A binder for this site on the XkdN-like protein from Bacillales faces a mixed chemical problem. The surface is largely helical, with hydrophobic patches lying among polar side chains and acidic groups. Covering the patches can repay the cost of displacing water, but any polar group buried along the way needs a new partner.

The target sequence: MSKRLTVTDLLKEKEKYVMKDNVTEELYIERLDATITIQKPSRSLVLEAHGIEEEGGSDIFLIYNSVTEPNLKDAELQKAFDCKEPTDIVEKVFSPGEIVTIAQYGLSLAGYSDSVKRVKDLKN

The starting design, a 65-residue minibinder: MSEEEMRKWLRGLARRLVKVYLEEGLTPAEAYRKFEENLDKFFSDPEMQAIYRESFEEFVEELYQ

Predicted structure:
Amino acid sequence: MSKRLTVTDLLKEKEKYVMKDNVTEELYIERLDATITIQKPSRSLVLEAHGIEEEGGSDIFLIYNSVTEPNLKDAELQKAFDCKEPTDIVEKVFSPGEIVTIAQYGLSLAGYSDSVKRVKDLKN
Amino acid sequence: MSEEEMRKWLRGLARRLVKVYLEEGLTPAEAYRKFEENLDKFFSDPEMQAIYRESFEEFVEELYQ
Repeated sequence: MSKRLTVTDLLKEKEKYVMKDNVTEELYIERLDATITIQKPSRSLVLEAHGIEEEGGSDIFLIYNSVTEPNLKDAELQKAFDCKEPTDIVEKVFSPGEIVTIAQYGLSLAGYSDSVKRVKDLKN
Repeated sequence: MSEEEMRKWLRGLARRLVKVYLEEGLTPAEAYRKFEENLDKFFSDPEMQAIYRESFEEFVEELYQ
């Protein structure tokens, strides 16, 4: 049985909400036989990415700023892949299908995969 | 982010996914199968699933012409 959320619960958890920026997830990329690490995108990052009008630019921007391992911002990596803009690295490392899939998981991790459910829709 | 803004992103994502499947040489049947096999892995929210599925189906019909 779920418990009823109270004002006391929220006050007790305030520090938890403020400090909840270190959620990460590892994704296995079959083509590379390796894992990458993404960090939970902040709400402001998601909004900024959404504002990009180029087709697929939202996905690329989200990935560039959410992947922490490998460090896509590394200057030597950027130079080695001949990146003219910092986000160019995303399409140079990942295939189009991988980009779509990583973006899907990024949105999921940002809280867009989880739902609020009506109590009447819950099953025991 | 507003529901309208999320719908726009998911529609764009669906379009790009269909383009990926098309370039991989999948038939529409294969694309639908692969999409459905993975939908729950990405989104558990039925409303987001419905939006994404609706958009995917729309772009399969548009782009596989």

All structures and changes in binding here are computed; none is measured. At the start, the binder's first helix lies along the target with Trp9 among hydrophobic side chains and Arg16 beside an acidic patch, while binder Phe42 and Tyr52 meet target Gln104. Each mutant is compared with the parent sequence, the best design so far. Substitutions always refer to the binder.

## Positions 6 and 43

What do Met6Glu and Phe43Tyr do to binding? It is predicted to weaken, so the parent sequence stays. Met6, in the first helix, grazes target Leu107, and Phe43, in a loop, grazes target Gln104 and Tyr112. The mutant has no reliable pose. Both substitutions add polarity near hydrophobic surface, which may be the cost.

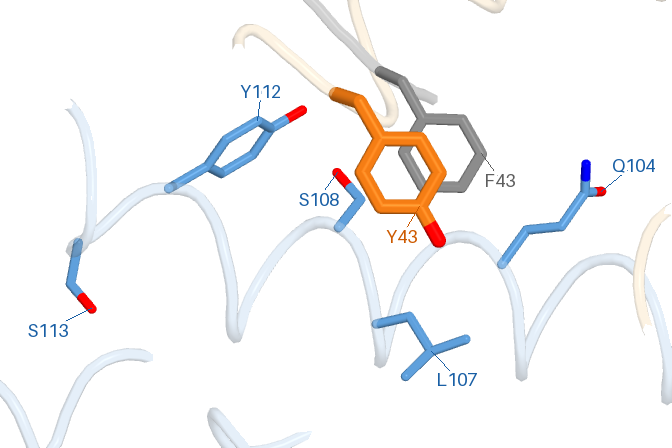
Phe43Tyr near target Gln104, Leu107 and Tyr112, with the old side chain gray, the new one orange and target residues blue. Dashes in these pictures mark polar contacts in a single prediction; some don't hold up in repeat predictions, and the text doesn't count them.

## Positions 42 and 57

Would Phe42Ile with Glu57Arg hurt binding? No, the pair is predicted to help, and both are carried forward. In the second helix, Ile42 gives up the ring's contact with target Thr101 but keeps the packing on Gln104 and Tyr105 and the backbone hydrogen bond to Ser108. Position 57, in the third helix, has no steady target contact before or after. The contacts do not explain the gain.

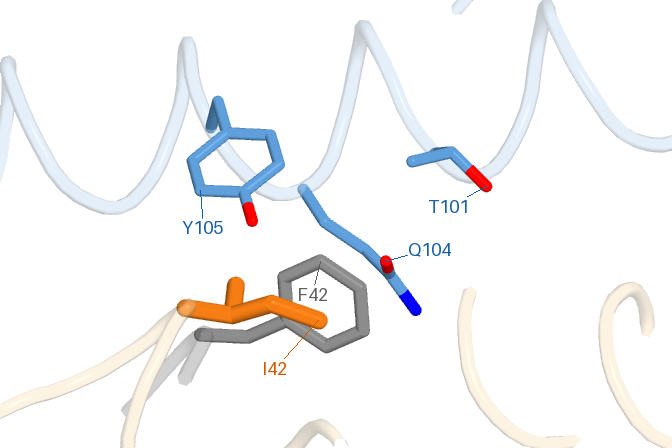
Phe42Ile beside target Thr101, Gln104 and Tyr105.

## Positions 17 and 48

Which binds more strongly, the parent sequence or the Leu17Val, Met48Tyr mutant? The parent is predicted to, by far, and the mutant cannot be placed with confidence. Leu17 rests on target Val100, and Met48, in the third helix, brushes target Leu107. Valine has less reach and suits a helix less well, while tyrosine may be too bulky.

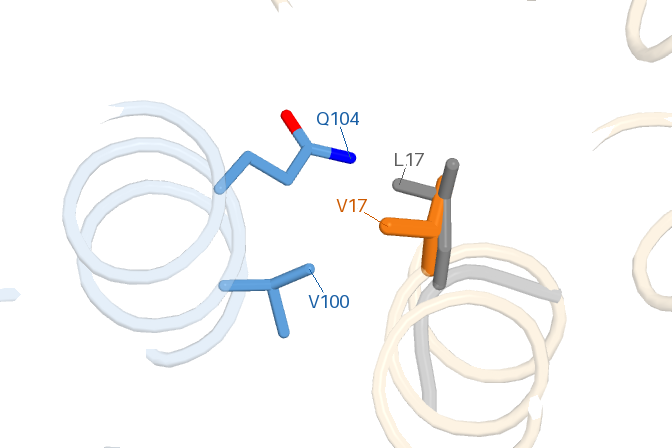
Leu17Val overlaid on the parent's pose, near target Val100 and Gln104.

## Positions 1, 8, 16 and 42

Is the binder worse after Met1Ser, Lys8Gln, Arg16Tyr and Ile42Met? Yes, it is predicted to be much worse, with no dependable pose, and the mutant is dropped. In the parent, Met1 skims target Arg43 and Leu47, Lys8 lies against target His50, and Ile42 sits on target Gln104 and Tyr105. Arg16 packs on target Glu55 and Gly56 and forms a salt bridge with Asp59. Tyrosine cannot supply that charge, making it a plausible culprit among the four.

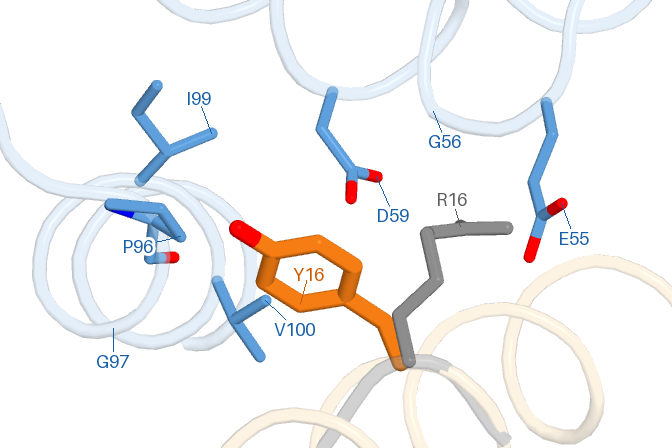
Arg16Tyr overlaid on the parent's pose, near target Glu55, Gly56 and Asp59.

## Positions 13 and 16

Do Leu13Arg and Arg16Asp amount to a gain, a loss or neither? They give a large predicted loss, with no trustworthy pose, and are discarded. Leu13 covers target Val100, Ala103 and Gln104, where arginine would bring a charge onto mostly nonpolar surface. Asp16 would face target Glu55 and Asp59, probably turning attraction into repulsion.

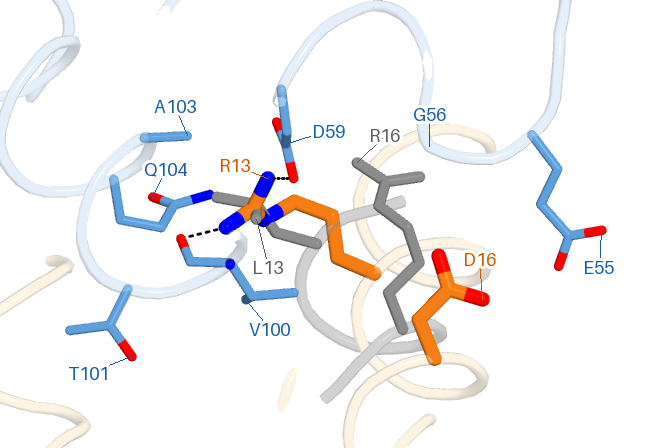
Leu13Arg and Arg16Asp among target Glu55, Asp59, Val100, Ala103 and Gln104.

## Positions 16 and 52

Do Arg16Ile and Tyr52Phe weaken or strengthen binding? They are predicted to weaken it greatly, leaving the pose uncertain, and neither is kept. Isoleucine cannot form the salt bridge to target Asp59, and phenylalanine lacks the hydroxyl with which Tyr52 can hydrogen-bond to target Gln104. This mutant cannot separate the two effects.

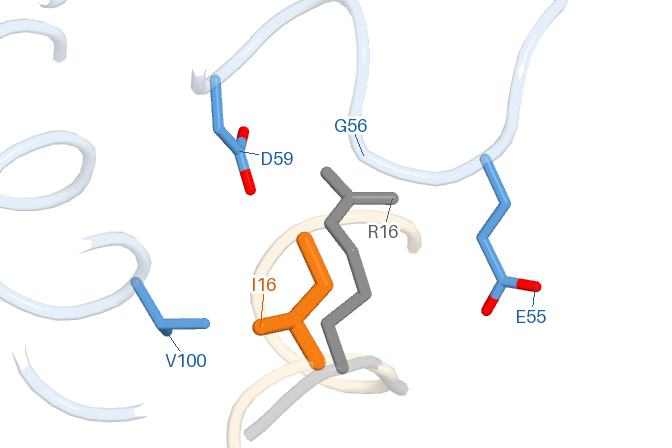
Arg16Ile overlaid on the parent's pose, near target Glu55, Gly56 and Asp59.

## Positions 8, 9, 16 and 20

What follows from Lys8Ser, Trp9Leu, Arg16Tyr and Val20Phe? Predicted binding falls steeply, no convincing pose emerges, and the parent stands. Trp9 packs against target Val46, Ala49, His50, Ser58, Leu62 and Leu107 and hydrogen-bonds to Asp59. Leucine can neither cover that area nor donate a side-chain hydrogen bond. The mutant also removes the Arg16 charge, shortens the side chain on target His50 and adds bulk where Val20 meets target Pro96 and Gly97.

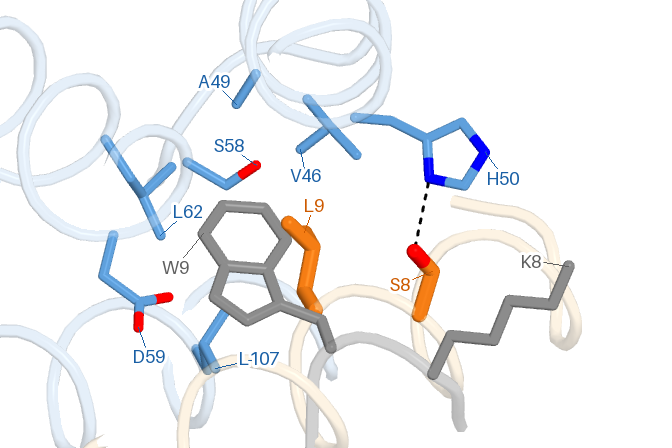
Trp9Leu and Lys8Ser near target Val46, His50, Asp59, Leu62 and Leu107.

## Positions 3 and 48

Would Glu3Leu with Met48Leu harm the binder's hold? No, it is predicted to help greatly, and this mutant becomes the parent sequence. Glu3 had no steady partner and Met48 only brushed target Leu107; now both leucines pack on target Tyr112. Binder Met1 gains a backbone-to-backbone hydrogen bond with target Ser113, Met6 settles on target Gly111, and Trp9 adds a hydrogen bond to target Ser58. Hydrophobic cover for the tyrosine ring seems to draw the binder onto this target loop.

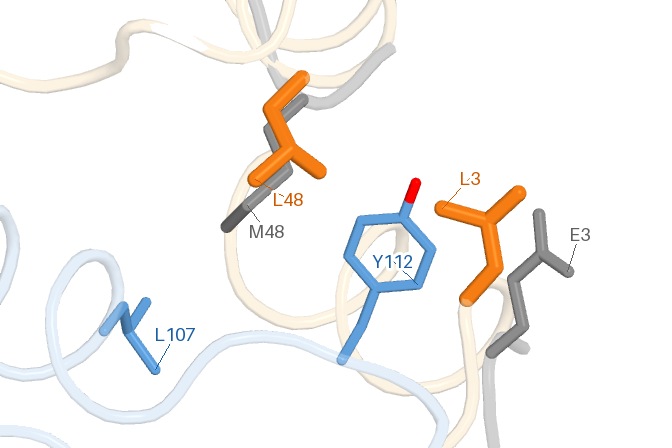
Met48Leu and Glu3Leu beside target Leu107 and Tyr112.

## Positions 16, 20, 45 and 52

How does the mutant with Arg16Met, Val20Ala, Asp45Gly and Tyr52Phe rank against its parent? The parent is expected to bind far more strongly, and the mutant has no credible pose. Methionine offers length but no charge for target Asp59, and alanine offers less cover for target Pro96 and Gly97. The side chains that hydrogen-bond to target Tyr112 (Asp45, in a loop) and Gln104 (Tyr52) lose that ability too.

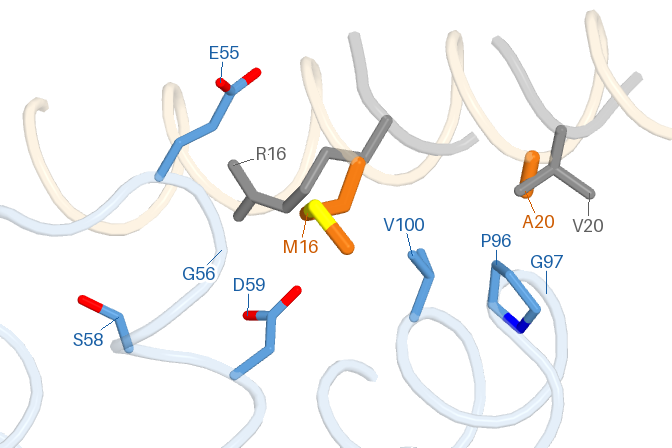
Arg16Met and Val20Ala near target Glu55, Asp59, Pro96 and Gly97.

## Positions 3 and 47

Do Leu3Glu and Glu47Lys make a poorer binder? Yes, a far poorer one by prediction, and the mutant is set aside. Leu3 packed on target Tyr112 and Glu47 grazed it, but neither replacement finds a steady contact. The Met1 bond to target Ser113 disappears, as does the packing of Met6 on target Gly111 and Leu13 on target Ala103. Much of the recent gain in contacts is undone, suggesting that Leu3 helps hold this end in place.

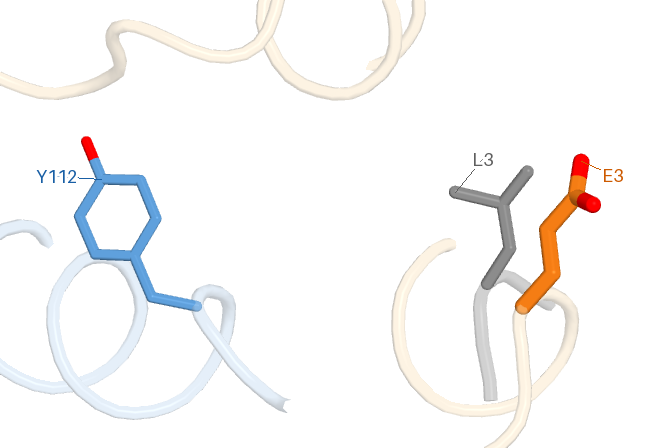
Leu3Glu beside target Tyr112.

## Positions 2, 5, 47 and 52

Are Ser2Thr, Glu5Ile, Glu47Lys and Tyr52Gln together a gain, a loss or neutral? They are a predicted gain, and all four enter the parent sequence. With Leu3 present, Lys47 forms a salt bridge to target Asp114, so lysine alone is unlikely to explain the previous loss. Ile5 packs on target His50 as glutamate did, but without a charge, and Thr2 only skims target Tyr112. Binder Leu10 and Phe43 gain packing on target Leu107 and Gln104, respectively. Gln52 gives up the hydrogen bond to target Gln104, which therefore appears dispensable here. No single substitution can take the credit.

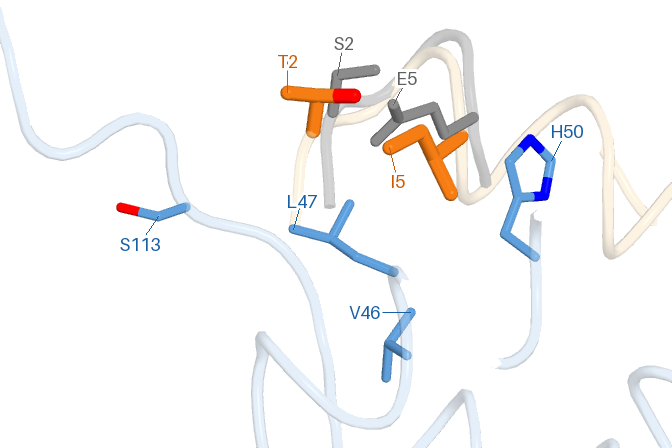
Glu5Ile and Ser2Thr near target Val46, His50 and Ser113.

## Positions 3 and 42

Do Leu3Lys and Ile42Leu loosen or tighten binding? They are predicted to loosen it, so neither is retained. Lys3 still lies on target Tyr112, and Leu42 keeps the contacts of isoleucine. However, Met1 loses its bond to target Ser113 and Asp45 lets go of target Tyr112. Lysine's carbon chain may be an imperfect stand-in for leucine, though Leu42 could contribute.

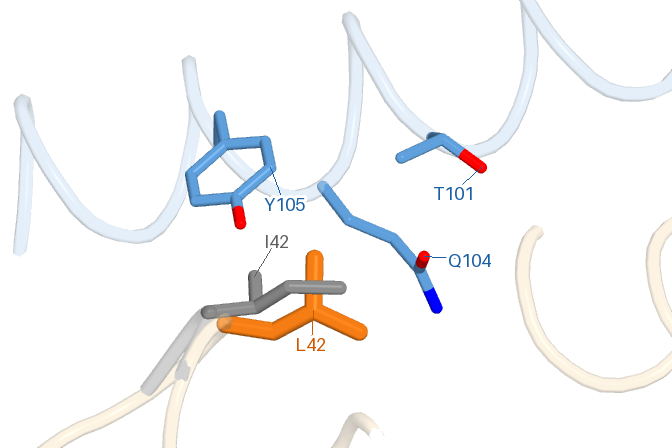
Ile42Leu beside target Thr101, Gln104 and Tyr105.

## Positions 9, 20, 43 and 47

What is the effect of Trp9Phe, Val20Leu, Phe43His and Lys47Leu? Computed binding is much weaker, the pose is unreliable, and the parent remains. Phenylalanine is aromatic but cannot make tryptophan's hydrogen bonds to target Ser58 and Asp59. Leu47 forfeits the salt bridge to target Asp114, His43 is more polar against target Gln104 and Ser108, and Leu20 adds bulk at target Pro96 and Gly97.

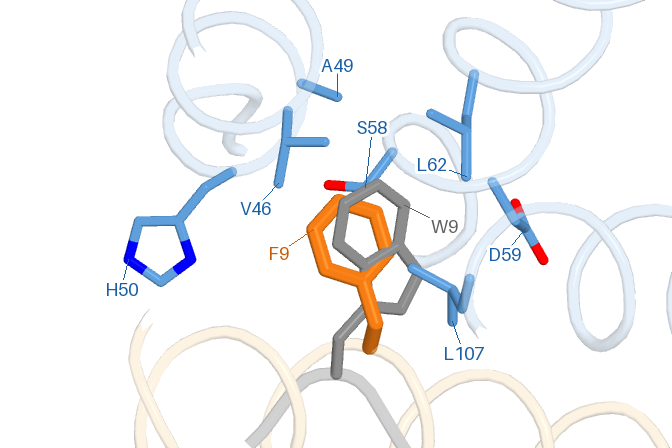
Trp9Phe among target Val46, Ser58, Asp59, Leu62 and Leu107.

## Positions 42 and 43

Would Ile42Asn with Phe43Asn hurt binding? Yes, it is predicted to hurt badly, and the pair is rejected. Asn42 keeps target Tyr105 but loses Gln104 and the backbone bond to Ser108. Asn43 only grazes target Tyr105 and Ser108. Contacts shift elsewhere too, with Leu13 leaving target Leu107 and meeting Asp59. Although this target helix carries polar groups, it seems to prefer broad nonpolar cover to small amides.

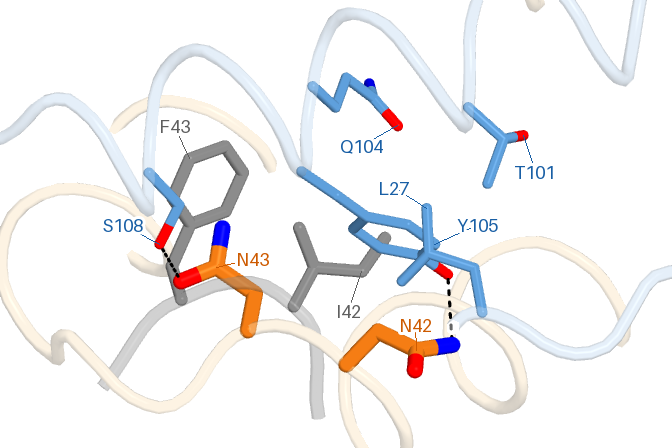
Ile42Asn and Phe43Asn facing target Gln104, Tyr105 and Ser108.

## Positions 47 and 52

Which is stronger, the Lys47Arg, Gln52Lys mutant or the parent sequence? The parent is predicted to be far stronger. Locally the mutant looks attractive: Arg47 keeps the salt bridge to target Asp114 and packs on Tyr112, while Lys52 hydrogen-bonds to target Gln104. Yet Leu10 and Leu13 lose target Leu107, and Leu13 also loses Ala103. The new contacts at the edge may come at the expense of central hydrophobic packing.

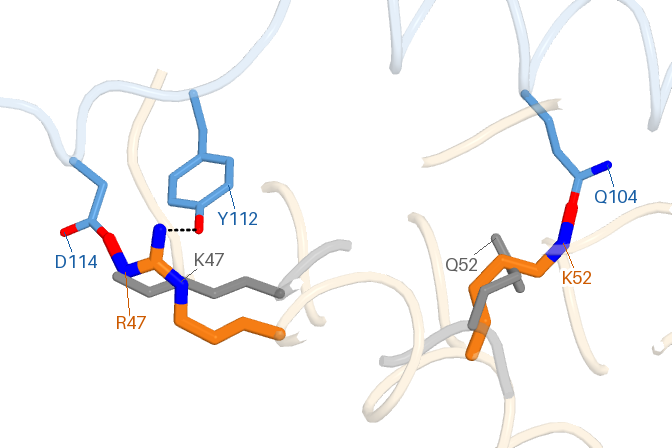
Lys47Arg and Gln52Lys near target Gln104, Tyr112 and Asp114.

## Positions 3, 10, 20 and 43

Is binding worse with Leu3Ile, Leu10Met, Val20Phe and Phe43Leu? Yes, it is predicted to be far worse, and the parent is kept. Ile3, Met10 and Phe20 retain their target partners (Tyr112, Leu107, and Pro96 with Gly97), while Leu43 keeps target Gln104 but loses Ser108. Leu13 slips off target Leu107, and the Ile42 backbone bond to target Ser108 breaks. All four replacements are hydrophobic, so shape probably matters as well.

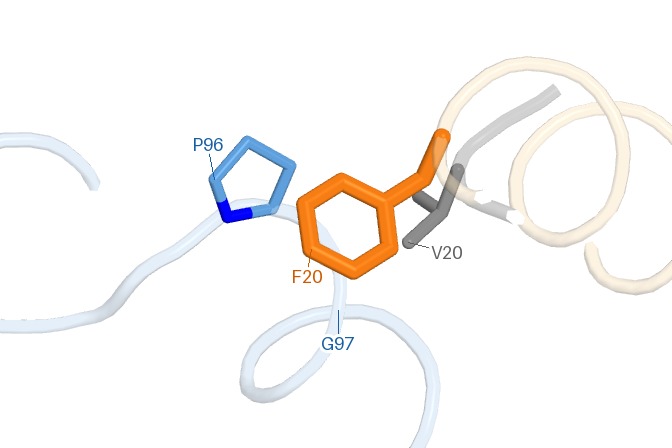
Val20Phe against target Pro96 and Gly97.

## What the target asks of a binder

The best design carries Ser2Thr, Glu3Leu, Glu5Ile, Phe42Ile, Glu47Lys, Met48Leu, Tyr52Gln and Glu57Arg. Its modelled interface is confident, and it is predicted to bind far better than the starting design.

Its sequence: MTLEIMRKWLRGLARRLVKVYLEEGLTPAEAYRKFEENLDKIFSDPKLQAIQRESFREFVEELYQ

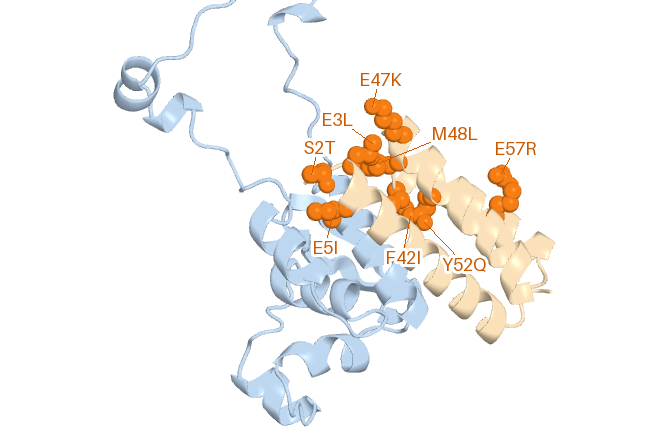
The final complex, with the target pale blue, the binder pale orange and side chains that differ from the start as orange spheres.

Since substitutions always came in groups, preferences at single positions are inferences. Along the binder's first helix, the predictions favor tryptophan at 9, combining broad packing with hydrogen bonds to target Ser58 and Asp59, and arginine at 16, pairing with Asp59. They favor leucines at 10, 13 and 17 over the patch formed by target Val100, Ala103 and Leu107, and a compact valine at 20 against target Pro96 and Gly97.

Elsewhere they favor isoleucine at 42 and phenylalanine at 43 against the target helix from Gln104 to Ser108. Leucines at 3 and 48, on target Tyr112, accompany the largest predicted gain, with binder Asp45 hydrogen-bonding to that tyrosine and Lys47 pairing with target Asp114.

The predictions disfavor removing the positive charge at 16, shrinking Trp9, resizing Val20, placing charges at 3 or 13, and making 42 and 43 polar. They also count against extra polar contacts at the rim when these come with lost packing on target Leu107.